# Minibinder design against a phage transcriptional regulator

The target was Phage transcriptional regulator (Modular protein), possibly a single domain of it.

Target sequence: MNPIEIAIQAVGGRATAAKICGRSRVAIHKWIQNGCLPRTEYTGKTNYSRKLAEHSNGKLLEEWLLREANPDRELTRTPQHSNEDISKKCSSLEGKNHE

Starting binder: NIYEYFEERKELAKRLIAQVKSKEIRKFLKDIYKSVDKEIDYKLLRIEKILKKAKKKGSLSKSARRAIRRLSEQAENMIRSFIRLLKSYLQ

Modelled complex:
Amino acid sequence: MNPIEIAIQAVGGRATAAKICGRSRVAIHKWIQNGCLPRTEYTGKTNYSRKLAEHSNGKLLEEWLLREANPDRELTRTPQHSNEDISKKCSSLEGKNHE
Amino acid sequence: NIYEYFEERKELAKRLIAQVKSKEIRKFLKDIYKSVDKEIDYKLLRIEKILKKAKKKGSLSKSARRAIRRLSEQAENMIRSFIRLLKSYLQ
């Protein structure tokens, strides 16, 4: 269970998370599959982690979600191929306007 | 030892959940814990299967070592993330 799945459960499910973030259910599904938020969250262009935390009834902290759902979080523990692949997937999400 | 590491972390998680005052948040955390516990056990069983196969062959392949490392890292990251969440309620 990754940090995105925890956040989604905290707000009451995928449909609710999509409404909170102003995004499609497909976008939420991609975040779950990748285990990370899009890079726009980390450049400050989007506030998904704040919106999710605010609607969680105190179950989430924005800072926890930002830290744990960072596409680069695995780099400090073990520099593996899988970490690089996850980072590339999250980068693709940031660069697309099809959500 | 990998089993001892995860049992210690699971016991810590249960102790931290018990300290959370809100019933609603405690219920949410218990539901998360059930999923985390099951996923860790599944990943450890996968590692055991790989090790049994390697023992039967007399060697541990490069791909088998990578699979074990990946499974262990996934389980560790999951429990560490959850424990950081638990500690955030107690600060």

Nothing here was measured: all structures and effects on binding are computational predictions.

## Around the target's Q9, A10 and E68

The F28Y+E39D+L85H candidate's affinity was estimated to be far lower than that of the starting design. Binder F28 had rested against target Q9, A10 and K59, binder E39 had hydrogen-bonded to the backbone of target M1, and binder L85 had touched target W64. No reliable pose emerged, so it is only an inference that more polar side chains suited the two hydrophobic contacts poorly.

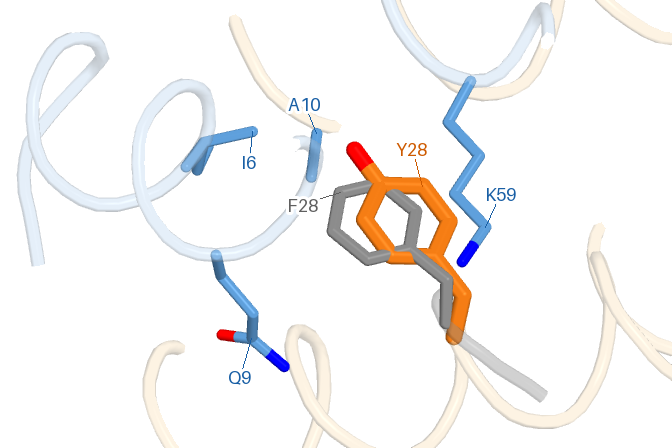
F28Y beside target I6, Q9, A10 and K59, with the old side chain gray, the new one orange and target residues blue. In every panel, a dashed line is a polar contact in that particular model; the text follows the consensus of the predictions, so the two can differ.

For F28H+S81D+R84A, predicted binding went sharply downward, again without a dependable pose. Besides replacing the phenyl ring, the mutations removed binder R84's salt bridge to target E68 and put an acid where binder S81 had hydrogen-bonded to that glutamate. Trading attraction for repulsion may have contributed.

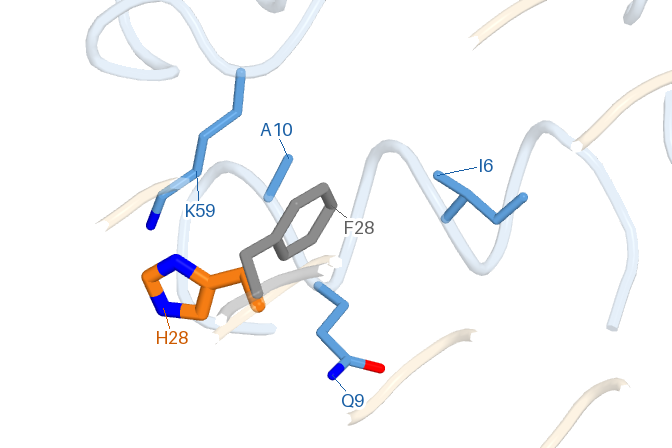
F28H laid onto the earlier design's pose, with target I6, Q9, A10 and K59.

The predicted effect of I32L+V36A+R84D on binding was strongly negative. Binder L32 kept the isoleucine's contacts with target M1, I6 and Q9, and position 36 still only grazed M1. The clearer change was binder D84, which faced target E68 with a like charge. The pose shifted and binder R80 paired with E68 instead, apparently without making up the loss.

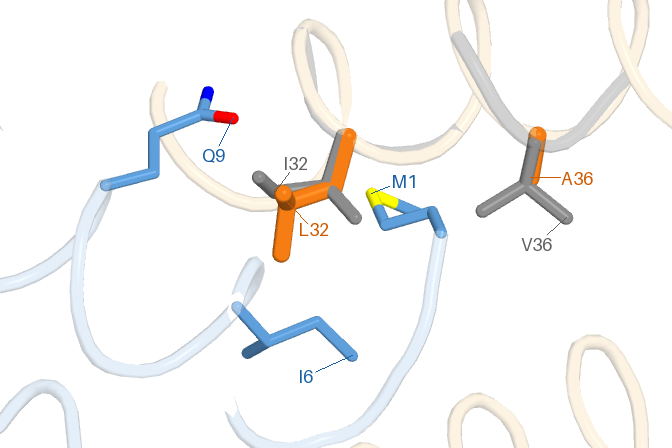
I32L and V36A near target M1, I6 and Q9, with the old binder laid onto the new pose.

## Along the binder's third helix

The E76N+R80Q+L85M candidate's affinity was estimated to be higher than that of the starting design. Binder M85 touched target I6 as well as W64, suggesting that flexible methionine filled this hydrophobic site better than leucine. R80Q removed a positive charge near target R77, while binder position 76 had no lasting contact before or after. The pose also moved, bringing binder S72 against target I86. No single mutation could be credited, and all three were carried forward in the best design so far.

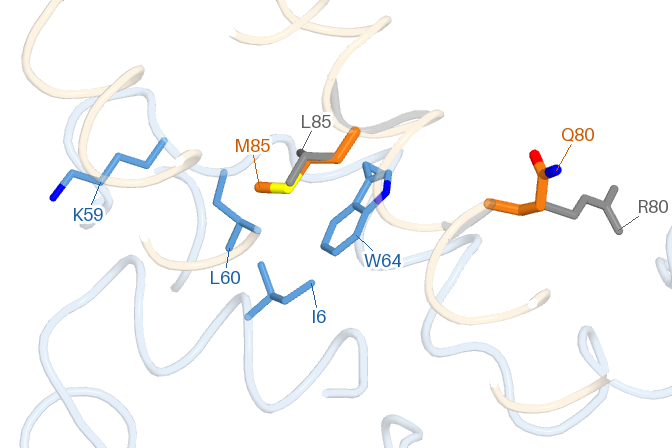
L85M and R80Q with target I6, K59, L60 and W64, the old binder laid onto the new pose.

With R65K+S72A+E73F, predicted binding stayed about level. Binder K65 reached target E94, and binder F73 lay against target N83, I86 and S87, where the glutamate had only brushed N83. Binder A72 loosened the serine's contact with I86. Other contacts formed nearby, but the added packing brought no clear benefit, and the mutations were not kept.

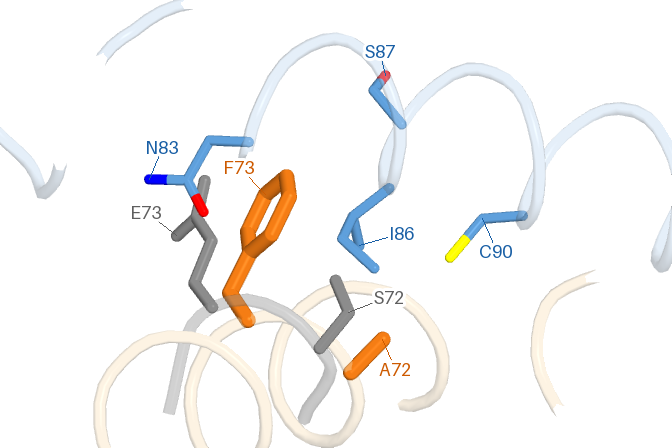
E73F and S72A beside target N83, I86, S87 and C90.

The computed effect of Y5G+E73A+R84E on binding was heavily negative. Binder positions 5 and 73 had made little or no contact, whereas R84E broke the salt bridge to target E68. The binder shifted, gaining some contacts but losing packing against target M1 and I86. Charge reversal was a likely cause, though glycine could also have weakened the binder's first helix.

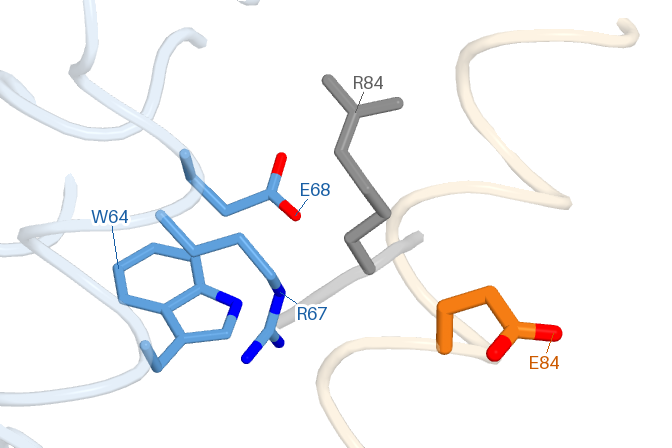
R84E with target W64, R67 and E68.

The N76Q+S81A+R84H candidate's affinity was estimated to be lower than that of the best design so far. In a shifted pose, binder Q76 gained contact with target I86. Binder A81 kept its backbone hydrogen bond to target W64 but lost the serine's bond to E68. Binder H84 hydrogen-bonded to target E68, probably a poor substitute for arginine's salt bridge, since histidine is mostly uncharged at neutral pH.

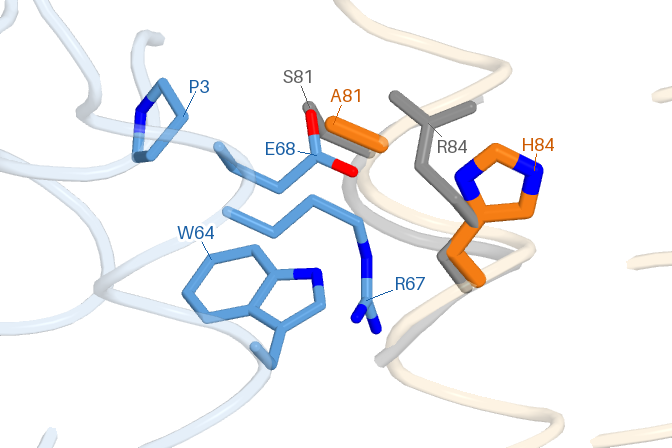
S81A and R84H near target P3, W64, R67 and E68.

Predicted binding also moved downward with L51A+L60Y+R84D. Neither binder leucine had held a steady contact, and the new Y60 reached target E94. The shifted binder also picked up contacts with target N83, I86 and C90. These gains seemingly did not offset placing binder D84 beside the negative charge of target E68.

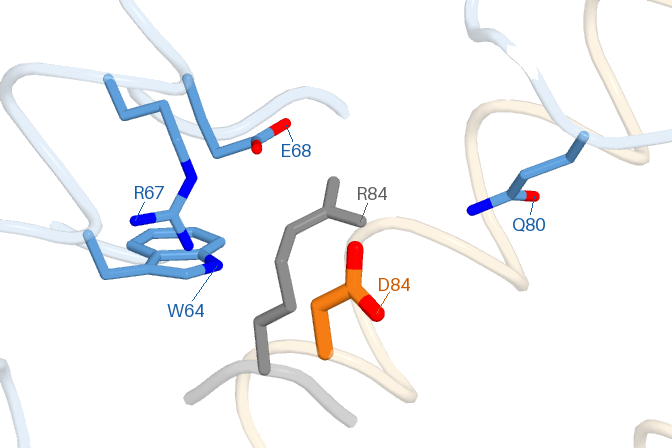
R84D with target W64, R67, E68 and Q80.

The modelled effect of R65W+R84E+M85Q on binding was strongly negative, and the complex could not be placed with confidence. Binder R65 had lacked a stable partner. The other two mutations reversed the charge facing target E68 and put a polar amide where methionine had met target I6 and W64; either could have been costly.

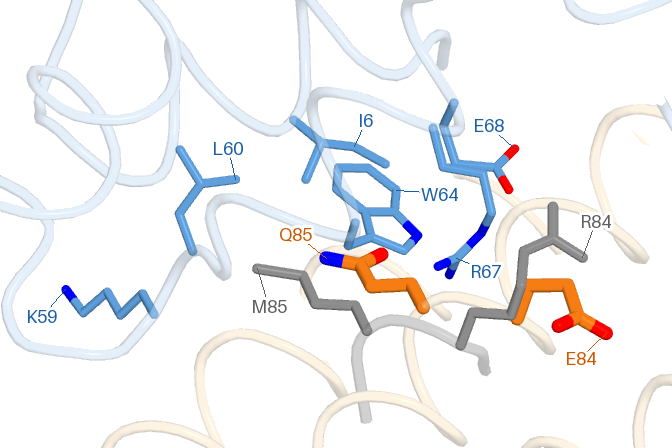
M85Q and R84E with target I6, K59, L60, W64, R67 and E68.

## The target's K59 loop and its neighbours

The I2H+E24K+E73L candidate's affinity was estimated to be close to that of the best design so far, which stayed in place. Binder K24 gave up the glutamate's salt bridge to target K59, but still lay against that residue and hydrogen-bonded to the backbone of target N57. As the pose moved, binder position 2 exchanged target I86 for L93, and binder L73 met I86. The K59 salt bridge therefore looked replaceable, at least in this combination.

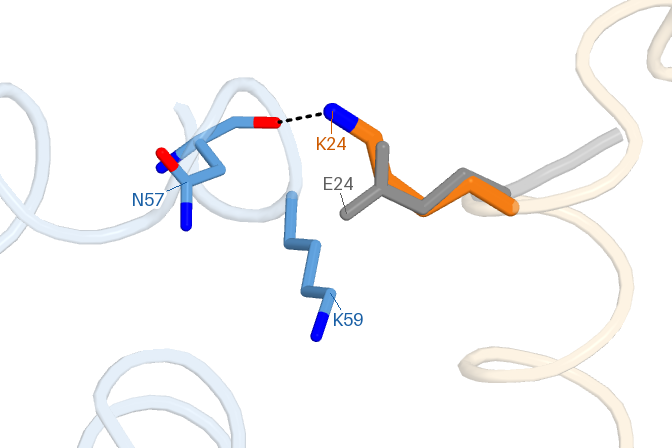
E24K beside target N57 and K59.

For I25Q+F28N+S72V, predicted binding fell steeply, and no trustworthy pose was found. Binder I25 had lightly touched target G58 and K59, and binder S72 had contacted target I86. Asparagine at binder position 28 offered little of the ring's nonpolar surface to target Q9, A10 and K59, a plausible reason for the decline.

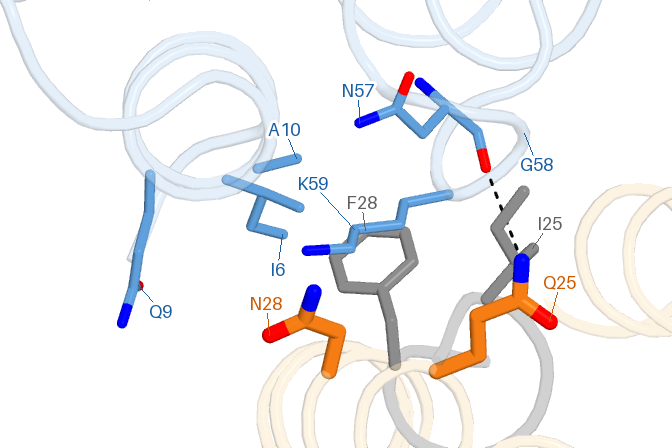
F28N and I25Q with target I6, Q9, A10, N57, G58 and K59.

The predicted effect of F28W+E39Y+S81L on binding was severely negative. Binder W28 kept the phenylalanine's partners, reached target I6 and hydrogen-bonded to Q9. Binder L81 added contact with target P3 but lost the hydrogen bond to E68, and binder Y39 lost the one to target M1. The pose shifted and binder E24 parted from target K59, suggesting that the bulkier side chains pushed the binder out of register.

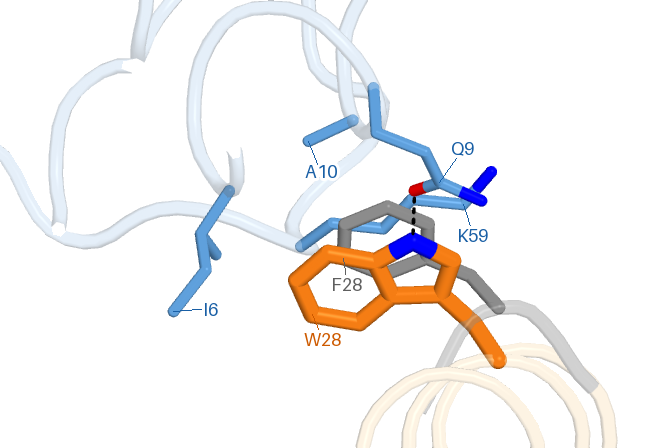
F28W against target I6, Q9, A10 and K59.

The M78I+S81A+Y89H candidate's affinity was estimated to be higher than that of the best design so far, and it took over that role. Binder H89 kept the tyrosine's packing and hydrogen bond to the backbone of target K59, and added contact with target L61. Binder A81 retained only its backbone bond to target W64, and binder I78 largely withdrew from target M1. In the adjusted pose, binder M85 also reached target L60, although some packing on M1 and I86 was lost elsewhere. Smaller side chains may have let the helix settle against the loop. S81A's presence here also pointed to R84H as the likelier problem in their earlier combination.

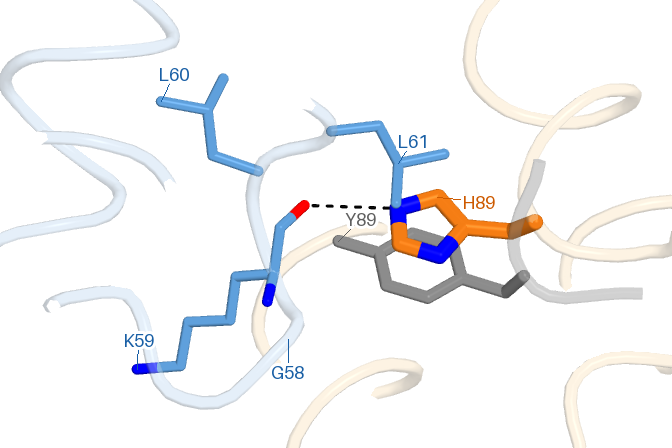
Y89H beside target G58, K59, L60 and L61.

With F28Y+R69G+E73W, predicted binding dropped a long way. Binder Y28 kept the ring's contacts and added a hydrogen bond to the backbone of target I6, while binder W73 lay against target R77, T78 and N83. However, R69G removed a hydrogen bond to target S87 and put glycine in a helix. The pose shifted, separating binder S35 from target M1 and binder M85 from target L60. Whether the hydroxyl, the glycine or the bulky tryptophan was responsible remained unclear.

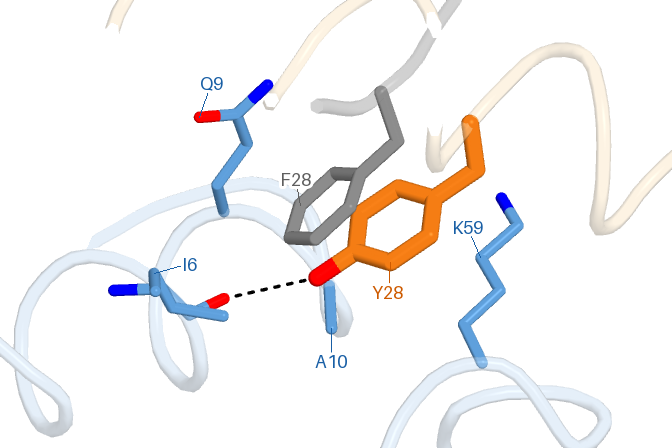
F28Y with target I6, Q9, A10 and K59.

## Around the target's I6 and W64

The computed effect of I47M+R84Q+M85E on binding was strongly negative. Binder position 47 stayed out of steady contact. Binder Q84 merely skimmed target W64, R67 and E68, with no salt bridge. Binder E85 kept contact with target W64 but lost I6 and L60, as might be expected of a charge at a hydrophobic site. Binder H89 also left target L61 as the pose changed.

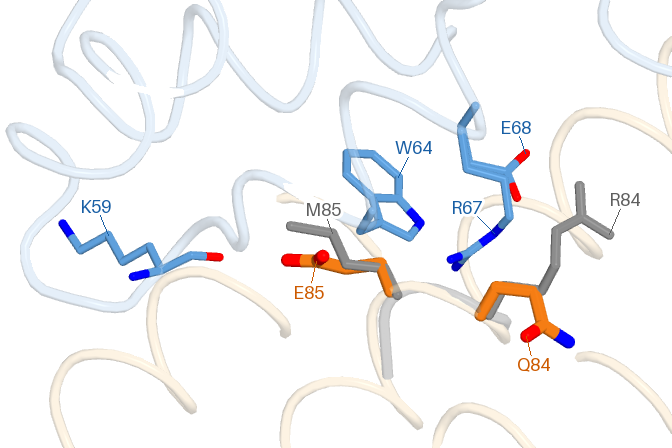
M85E and R84Q near target K59, W64, R67 and E68, with the old binder laid onto the new pose.

The Y5H+M85I+S88A candidate's affinity was estimated to be similar to that of the best design so far, and it was not adopted. Binder H5 lost the tyrosine's contacts with target I86 and K89, and binder position 88 remained marginal. Binder I85, like E85, touched only target W64, yet predicted binding held up. Staying nonpolar there may have mattered more than reaching every partner.

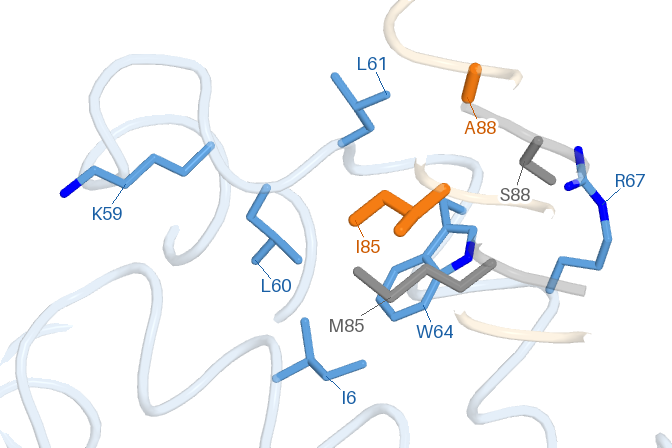
M85I and S88A with target I6, K59, L60, L61, W64 and R67.

For F28L+S72A+I78V, predicted binding turned sharply downward, with no convincing pose. Binder S72 and I78 had made only faint contacts, and S72A had already appeared in a neutral candidate. F28L was thus the main suspect, suggesting that hydrophobicity without the flat ring was not enough beside target Q9, A10 and K59.

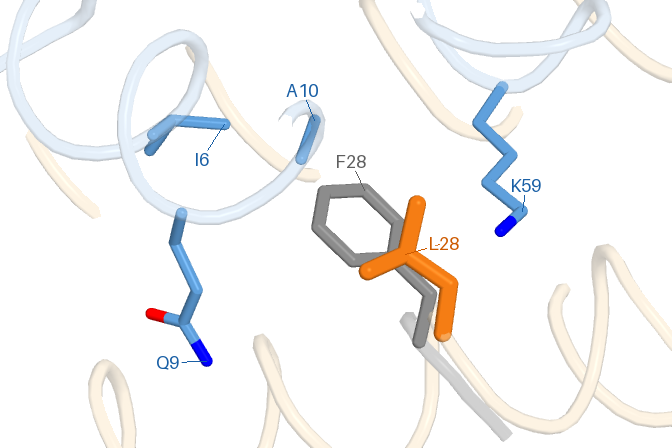
F28L near target I6, Q9, A10 and K59.

## The interface as a whole

The best design overall combined E76N+R80Q+L85M with M78I+S81A+Y89H. It was predicted to bind far better than the starting design, with a confidently modelled interface.

Final binder: NIYEYFEERKELAKRLIAQVKSKEIRKFLKDIYKSVDKEIDYKLLRIEKILKKAKKKGSLSKSARRAIRRLSEQANNIIQAFIRMLKSHLQ

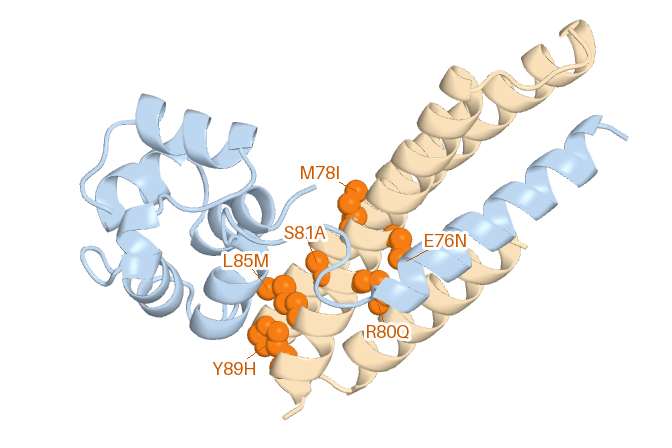
The final complex, with the target pale blue, the binder pale orange and side chains that differ from the start as orange spheres.

The predictions favored phenylalanine at binder position 28, against target Q9, A10 and K59, and arginine at binder position 84, paired with target E68. Every candidate that replaced either fared worse, though always with other mutations present. At binder position 85 they favored a nonpolar side chain on target W64, with methionine also reaching I6 and L60. Histidine at binder position 89 suited the target's K59–L61 loop, alongside a small residue at binder position 81. Binder I32, S35 and E39 covered the target's N-terminal end, while contacts around target I86 and the salt bridge from binder E24 appeared more adaptable.

The predictions argued against acids facing target E68, polar or charged residues at binder position 85 and, more tentatively, glycine in the binder's helices. Extra contacts from bulkier side chains did not by themselves signal better predicted binding.